Side-chain substitutions in a minibinder against a RelE/ParE family toxin

The starting design was a 74-residue minibinder with three helices and a short strand, modelled lying across both the helices and the sheet of its target, a bacterial RelE/ParE family toxin from a type II toxin-antitoxin system. All structures and binding outcomes here were computed, and none came from measurement.

Target sequence: MAQVRLSARAFADLERIFEFIADRDPARALQTVQRIREAVMILERHPLIGRPVEEGRRELVMAHGRGTYVALYRWFPAEEGVLVLAVRHGCEAGHED

Starting binder sequence: MSPESRRELRRLQRRILGVILAAPSDEARASARFPRIEEEEEGPSINLSGLEMTPEREAELRRLRERLERLAAQ

In silico complex, binder last:
Amino acid sequence: MAQVRLSARAFADLERIFEFIADRDPARALQTVQRIREAVMILERHPLIGRPVEEGRRELVMAHGRGTYVALYRWFPAEEGVLVLAVRHGCEAGHED
Amino acid sequence: MSPESRRELRRLQRRILGVILAAPSDEARASARFPRIEEEEEGPSINLSGLEMTPEREAELRRLRERLERLAAQ
């Protein structure tokens, strides 16, 4: 299985997502981040499941509730590792299909 | 909300995320770097695969969540 890691940037992205929700609904903010963590852990067994994008990176689309989140990640086969590089809300990306 | 209350809220949020997302031992953090990240910033990474939720962490998370809910209700 691949080891899954978050970059410092990805952690900061999760802080921002948490902040955005927590002002109005702290319980939902917590649930959202826990669900994102659960979704990215799929990459332990399926590091190639995300769609390929530029420069050897991949995107994992994570839908839950009314929200959509996207994790940008890179798989390092020699290290048997996945590094999550960024996380964004679908609204921030807006229009990507 | 005052600037100080907002700073306390952000500090609290970061602590909560640290409990959810991190294995906070110094040894785990020291080994968290990928050896080669040529195209990205180098810096500490968090090993989600090694995360263990101990009873102590669960209790801390519960306390922090309760504080967050009280602060947000103000």

The binder's first helix laid Ile16, Leu17, Ile20 and Leu21 on a largely hydrophobic target surface that included Phe11, Phe18, Leu30 and Val33. Nearby, binder Arg10 and Arg14 formed salt bridges with target Glu19 and Glu15, respectively. The binder's strand and following loop ran along the edge of the target's sheet, making backbone hydrogen bonds with target Val4 and Leu6. The second helix covered the sheet around target Arg5 and Leu83, and the third rested against target Pro26 and Leu30. Each substitution was made in the binder, on the running best at the time.

With S45T, the binder was predicted to bind the target about as before. Ser45, in the binder's strand, lay against target Arg5 and hydrogen-bonded to it. Threonine, which keeps the hydroxyl and adds a methyl group, preserved these interactions and added a backbone hydrogen bond to the same arginine. That brought no evident advantage, and serine stayed.

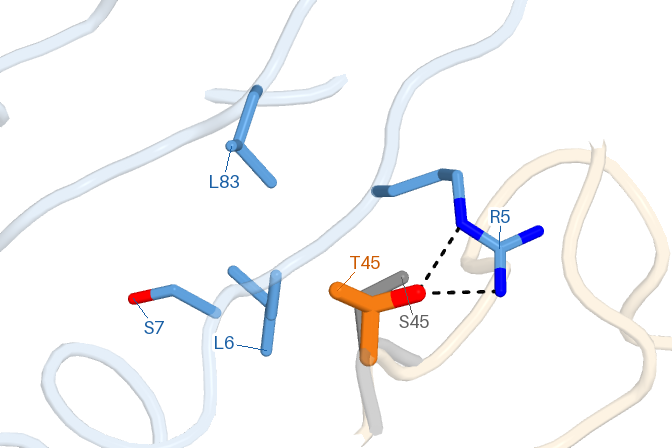
S45T beside target Arg5, Leu6, Ser7 and Leu83, with the old side chain in gray, the new one in orange and target residues in blue. In every panel, a dashed line is a polar contact in that particular model; the text goes by what most predictions agree on, which may be fewer bonds.

Consider L68F, which made little difference to predicted binding. Leu68, in the binder's third helix, rested on target Pro26, and the larger phenylalanine reached target Phe18 and Ala22 as well. This nonpolar patch apparently had room for a ring without rewarding it, so leucine was retained.

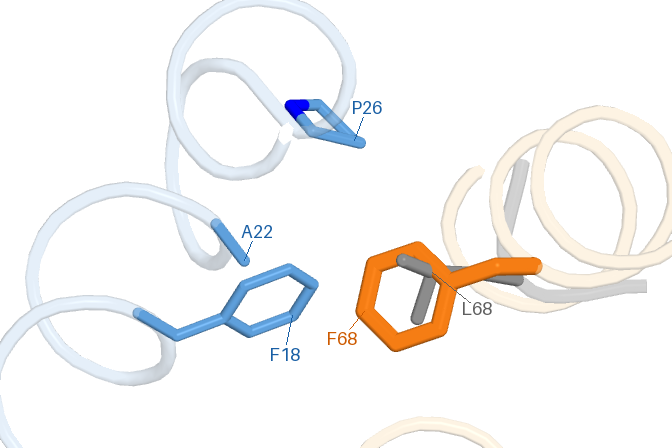
L68F with target Phe18, Ala22 and Pro26.

Relative to the running best, L48M was predicted to bind better. Leu48, in the loop after the binder's strand, made a backbone hydrogen bond with target Val4 and nestled against target Val4, Leu6 and Met41. Methionine kept all of this and also reached target Arg37 and Val40. Its longer, unbranched side chain probably fitted further into the space between the target's strand and helix. This variant became the running best.

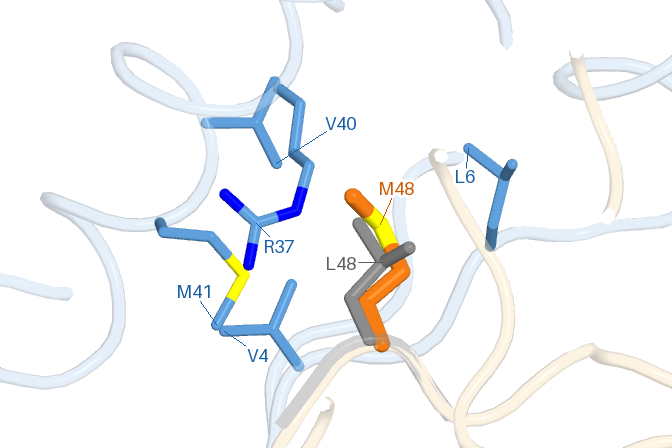
L48M among target Val4, Leu6, Arg37, Val40 and Met41.

Carrying L68A, the binder was expected to bind far less readily. In the running best, binder Leu68 touched target Phe18 and Pro26, whereas alanine found no lasting contact. Binder Ile16 also lost target Phe18, and binder Ala72 lost target Pro26. A methyl group seemed too short to span the gap, and removing the bulk may have loosened neighbouring packing too. Leucine stayed.

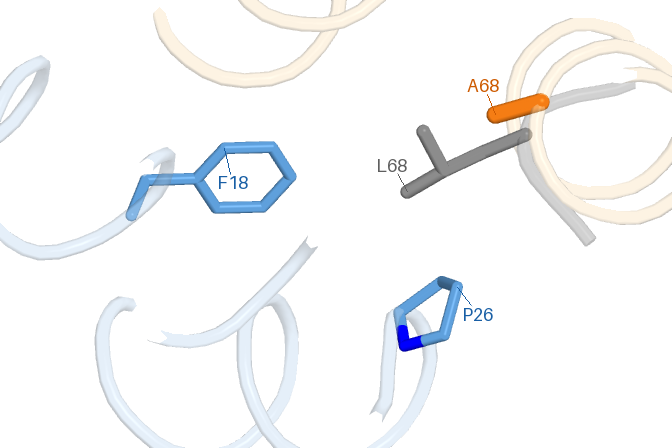
L68A with target Phe18 and Pro26.

Take S49A, which hurt predicted binding. In the binder's loop, Ser49 lay against target Gln3 and hydrogen-bonded to the backbone of target Val4 and to target Glu44. Alanine lost these interactions, including the one between backbones, and only grazed target Arg37 and Met41. The hydroxyl probably helped hold the loop in position along the sheet, and serine was kept.

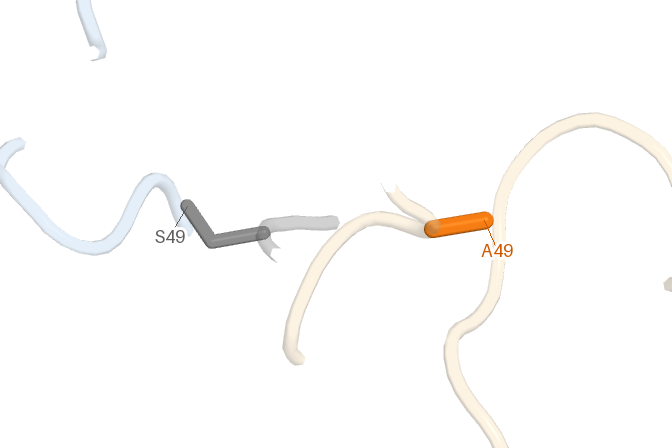
S49A, with the old binder laid onto the new pose and no target residue near enough to be drawn.

Compared with the running best, R33E was predicted to bind worse. Arg33, in the binder's second helix, made only glancing contact with target Gln3 and Glu79, and glutamate made none that persisted. Placing a negative charge near target Glu79 could have turned attraction into repulsion, although such light contacts left that explanation tentative. Arginine remained.

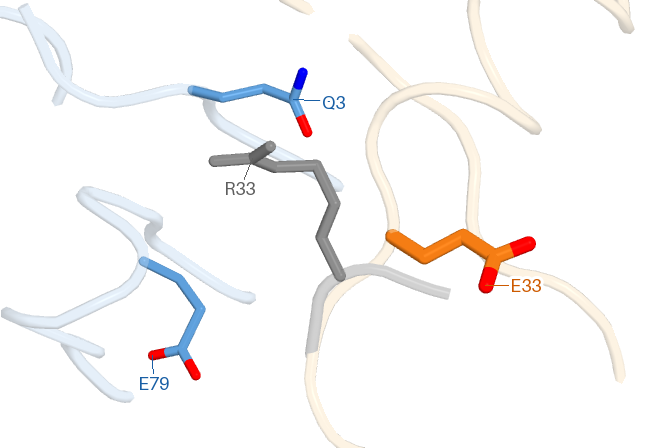
R33E near target Gln3 and Glu79.

With S49H, the binder was modelled as binding far less readily. Histidine gave up the serine's hydrogen bonds to target Val4 and Glu44 and merely brushed target Met41, while binder Ile20 lost contact with target Arg37. Histidine can form hydrogen bonds, but its ring probably could not fit where the hydroxyl had. Together with the alanine result, this suggested a need for both small size and polarity. Serine again stayed.

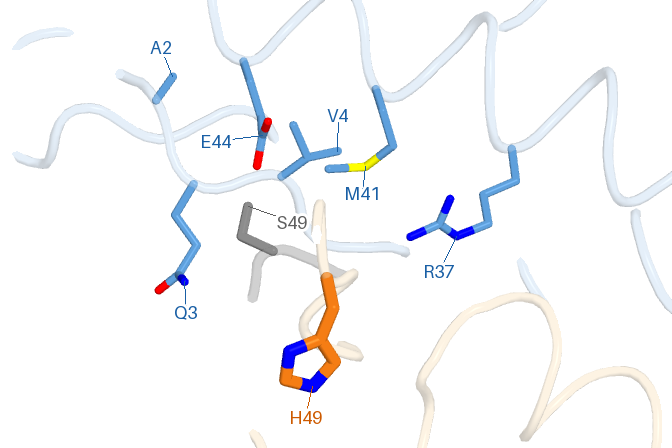
S49H with target Ala2, Gln3, Val4, Arg37, Met41 and Glu44.

Turning to N47W, the substitution greatly hurt predicted binding. Asn47, in the binder's strand, only skimmed target Gln3, Val4 and Arg5. Tryptophan pressed more closely on target Gln3 and Arg5, and binder Ile16 gained target Leu30. However, binder Phe34 lost target Arg5 and Gly81, and binder Leu21 lost target Val33. The bulky ring may have made its own contacts at the expense of more useful ones, and it was not kept.

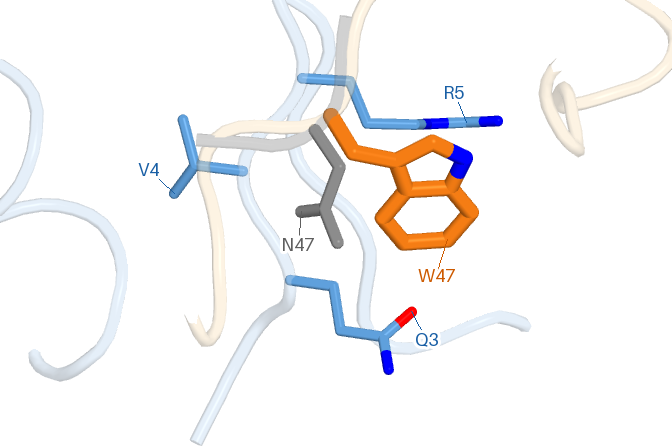
N47W beside target Gln3, Val4 and Arg5.

Against the running best, A72E was predicted to bind far worse. Ala72, near the end of the binder's third helix, had rested on target Pro26. With glutamate, the binder could not be placed reliably, so there were no new contacts to interpret. One possibility was that a charged group was costly to bury against the nonpolar proline. Alanine was retained.

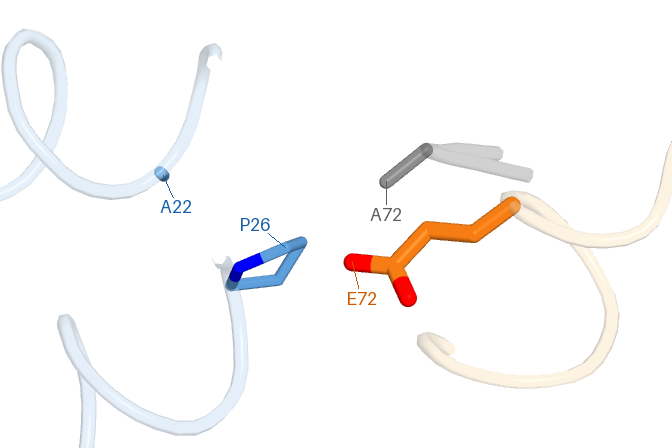
A72E with target Ala22 and Pro26.

Given F34Y, the binder was expected to bind less readily. Phe34, in the binder's second helix, sat among target Arg5, Phe76, Glu79, Gly81 and Val82, and of these tyrosine kept only Arg5. Elsewhere, binder Glu69 gained target Pro26 and binder Ile20 lost target Arg37. The added hydroxyl may have kept the ring from settling in the same place, and the substitution was dropped.

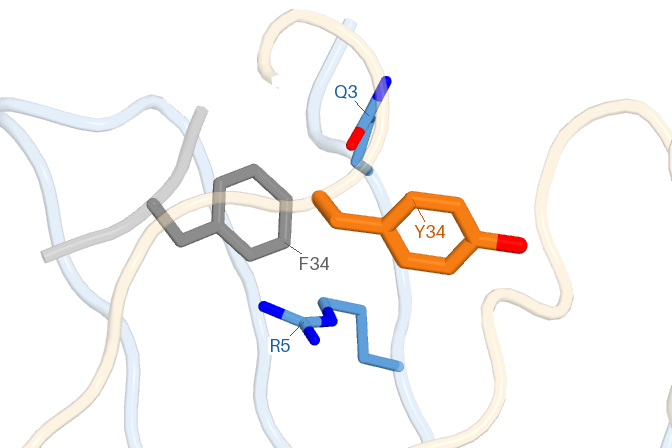
F34Y near target Gln3 and Arg5, with the old binder laid onto the new pose.

Now consider F34W, which also hurt predicted binding. Tryptophan kept the phenylalanine's contacts with target Arg5, Gly81 and Val82 and added target Leu83, but it lost target Phe76 and Glu79. Both larger aromatic residues thus seemed to fit this site less comfortably, and phenylalanine stayed.

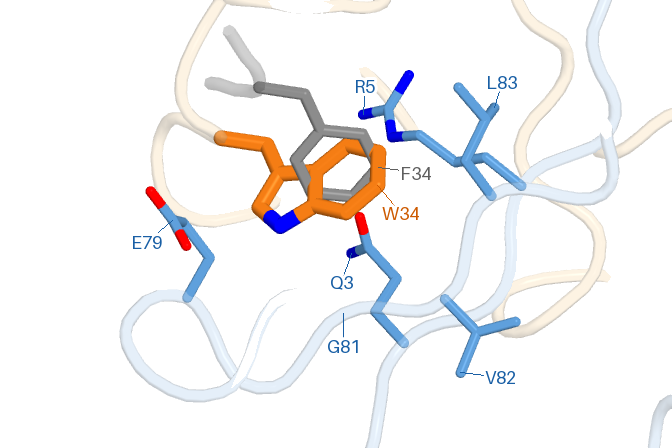
F34W among target Gln3, Arg5, Glu79, Gly81, Val82 and Leu83, with the old binder laid onto the new pose.

Relative to the running best, N47E was predicted to bind far worse. The asparagine's light contacts with target Gln3, Val4 and Arg5 gave way to a complex with no trustworthy arrangement. Glutamate might have looked a natural partner for target Arg5, and the contacts did not explain the result. Asparagine was kept, at a position more sensitive than its slight contacts suggested.

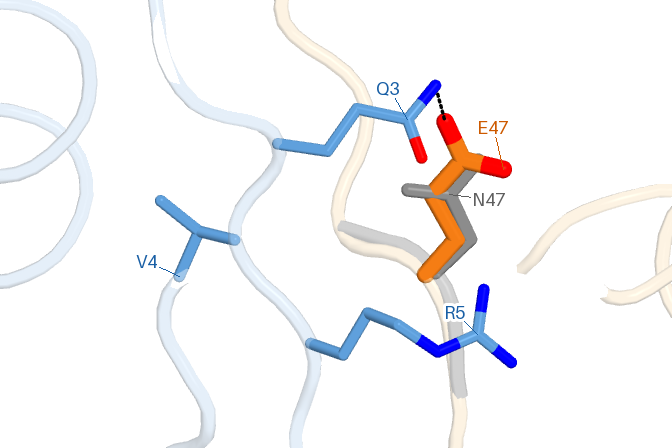
N47E beside target Gln3, Val4 and Arg5.

With G18V, the binder was predicted to bind more readily. Gly18, in the binder's first helix, scarcely reached target Phe11, whereas valine packed against it. In the third helix, binder Glu69 gained contact with target Pro26 as binder Ala72 eased away from it. Valine probably helped by covering the aromatic ring with nonpolar surface, and replacing a flexible glycine may also have steadied the helix. G18V joined L48M in the running best.

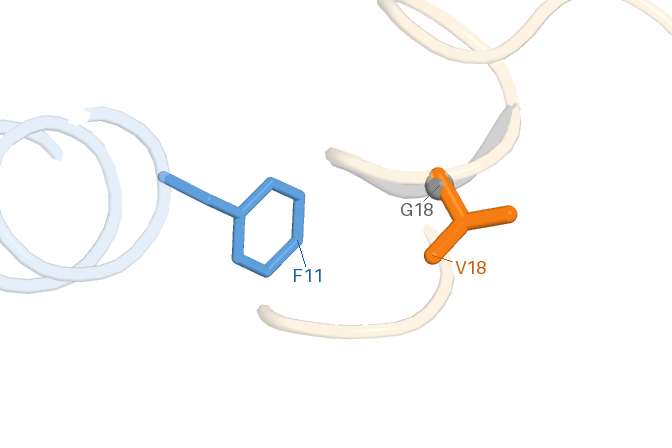
G18V next to target Phe11.

Take A72V, which left predicted binding about the same. Binder Ala72 now only brushed target Ala22 and Pro26, and valine restored closer contact with the proline. Unlike the earlier glutamate, a modest nonpolar side chain appeared acceptable here, but it offered no clear gain and was not carried forward.

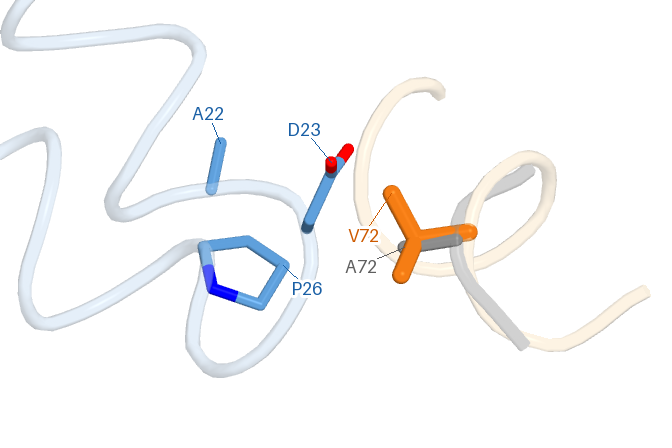
A72V with target Ala22, Asp23 and Pro26.

Compared with the running best, Q13A was expected to bind better. Gln13, in the binder's first helix, lay against target Phe18 and Glu19, and alanine kept only the phenylalanine contact. Meanwhile, binder Arg6 gained a salt bridge with target Asp23, binder Asn47 gained a hydrogen bond to target Gln3, and binder Leu17 took over from Leu21 in touching target Leu14. Alanine favors helices, and its small size may have let this one settle more comfortably on the target. The variant became the running best.

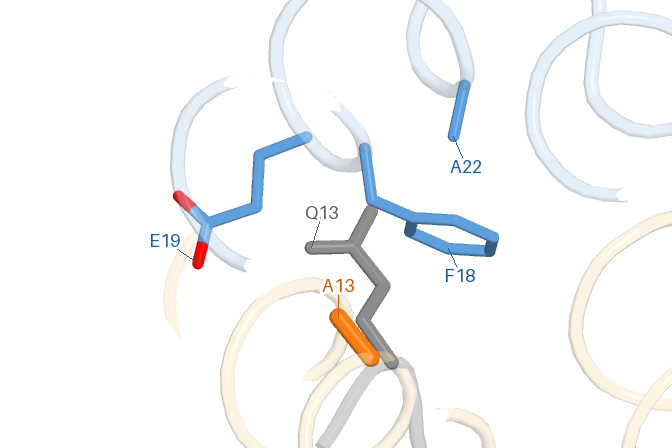
Q13A with target Phe18, Glu19 and Ala22.

Carrying L68R, the binder was modelled as binding much as before. Binder Leu68 had contacted target Phe18, Ala22 and Pro26, of which arginine kept only Phe18. Binder Arg14 and Leu21 gained packing with target Glu15 and Leu14, respectively, while the new bonds to target Asp23 and Gln3 disappeared, as did binder Ile20's contact with target Gln34. Arginine's long hydrocarbon stem probably supplied the reach that leucine and phenylalanine had and alanine lacked. Leucine stayed.

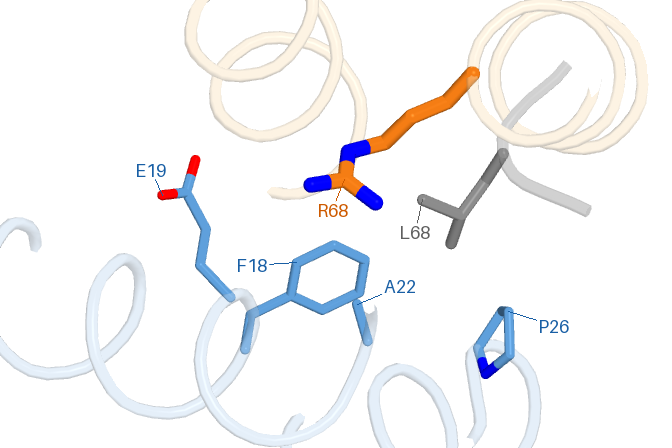
L68R near target Phe18, Glu19, Ala22 and Pro26.

Consider F34E, which did not appreciably change predicted binding. Binder Phe34 had touched target Gln3, Arg5, Phe76, Gly81 and Val82, yet glutamate held no stable contact, and binder Asn47 lost its hydrogen bond to target Gln3. The contacts did not explain this tolerance. An oversized ring may have cost more than an absent one, although tyrosine and tryptophan had been tried on an earlier running best. Phenylalanine was retained.

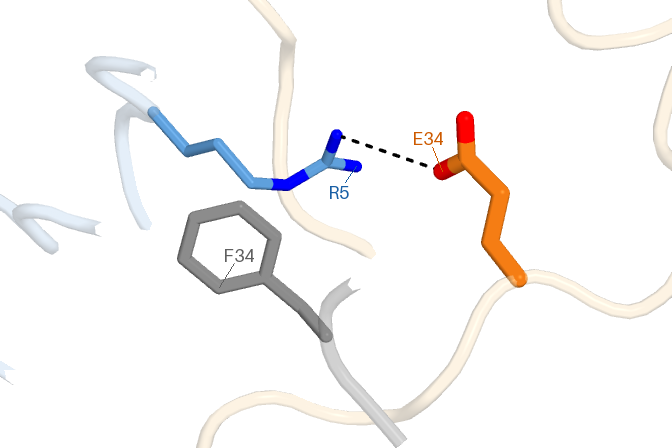
F34E near target Arg5, with the old binder laid onto the new pose.

Relative to the running best, L51Y was predicted to bind about equally well. Leu51, in the loop after the binder's strand, leaned on target Arg37, and tyrosine did the same. The ring found no additional partner, so either side chain seemed sufficient, and leucine remained.

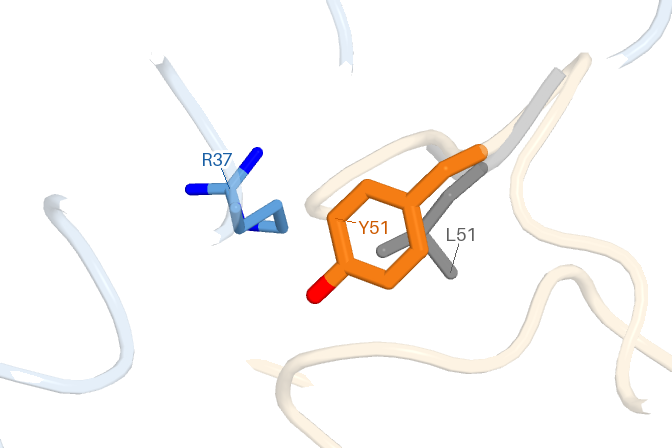
L51Y beside target Arg37.

With E38V, the binder was expected to bind more readily. Glu38, in the binder's second helix, had no persistent target contact, while valine settled on target Leu83 in place of binder Ile37. Binder Arg33 gained a salt bridge with target Glu79, binder Phe34 also reached that glutamate, and binder Leu9 met target Asp23. A nonpolar side chain probably suited the leucine on the target's sheet better and may have helped reseat the helix. The substitution was kept.

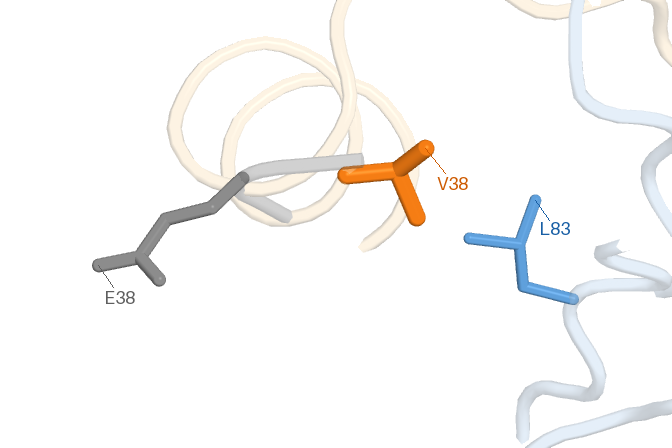
E38V next to target Leu83, with the old binder laid onto the new pose.

The best design overall combined Q13A, G18V, E38V and L48M. It was predicted to bind far better than the starting design, and its interface was modelled with confidence.

Final binder sequence: MSPESRRELRRLARRILVVILAAPSDEARASARFPRIVEEEEGPSINMSGLEMTPEREAELRRLRERLERLAAQ

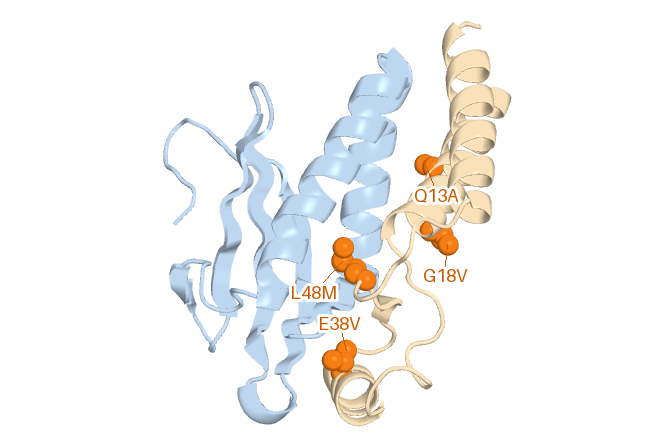
The whole final complex, with the target in pale blue, the binder in pale orange and the side chains changed by Q13A, G18V, E38V and L48M as orange spheres.

Taken together, the predictions favored a binder that paired with the edge of the target's sheet and placed well-fitted nonpolar side chains around that pairing. Binder Ile46 and Met48 supplied backbone hydrogen bonds to target Leu6 and Val4, with the flexible methionine reaching target Val40. On the first helix, binder Leu17 and Leu21 formed the middle of the hydrophobic face, supported by a small alanine at position 13 against target Phe18 and a valine at position 18, which met target Phe11 when introduced. On the second helix, valine was favored at position 38, facing target Leu83. Salt bridges to target Glu15, Asp23, Arg74 and Glu79 bordered the packing, although most of their binder partners, like the central leucines, were never varied.

The predictions also favored keeping the binder's small, hydrogen-bonding Ser49, its Asn47 and its Arg33, along with a side chain at position 68 long enough to reach target Phe18 and a small nonpolar one at position 72. They disfavored alanine at binder positions 49 and 68, histidine at 49, tryptophan at 47, rings larger than phenylalanine at 34, and glutamate at 33, 47 or 72.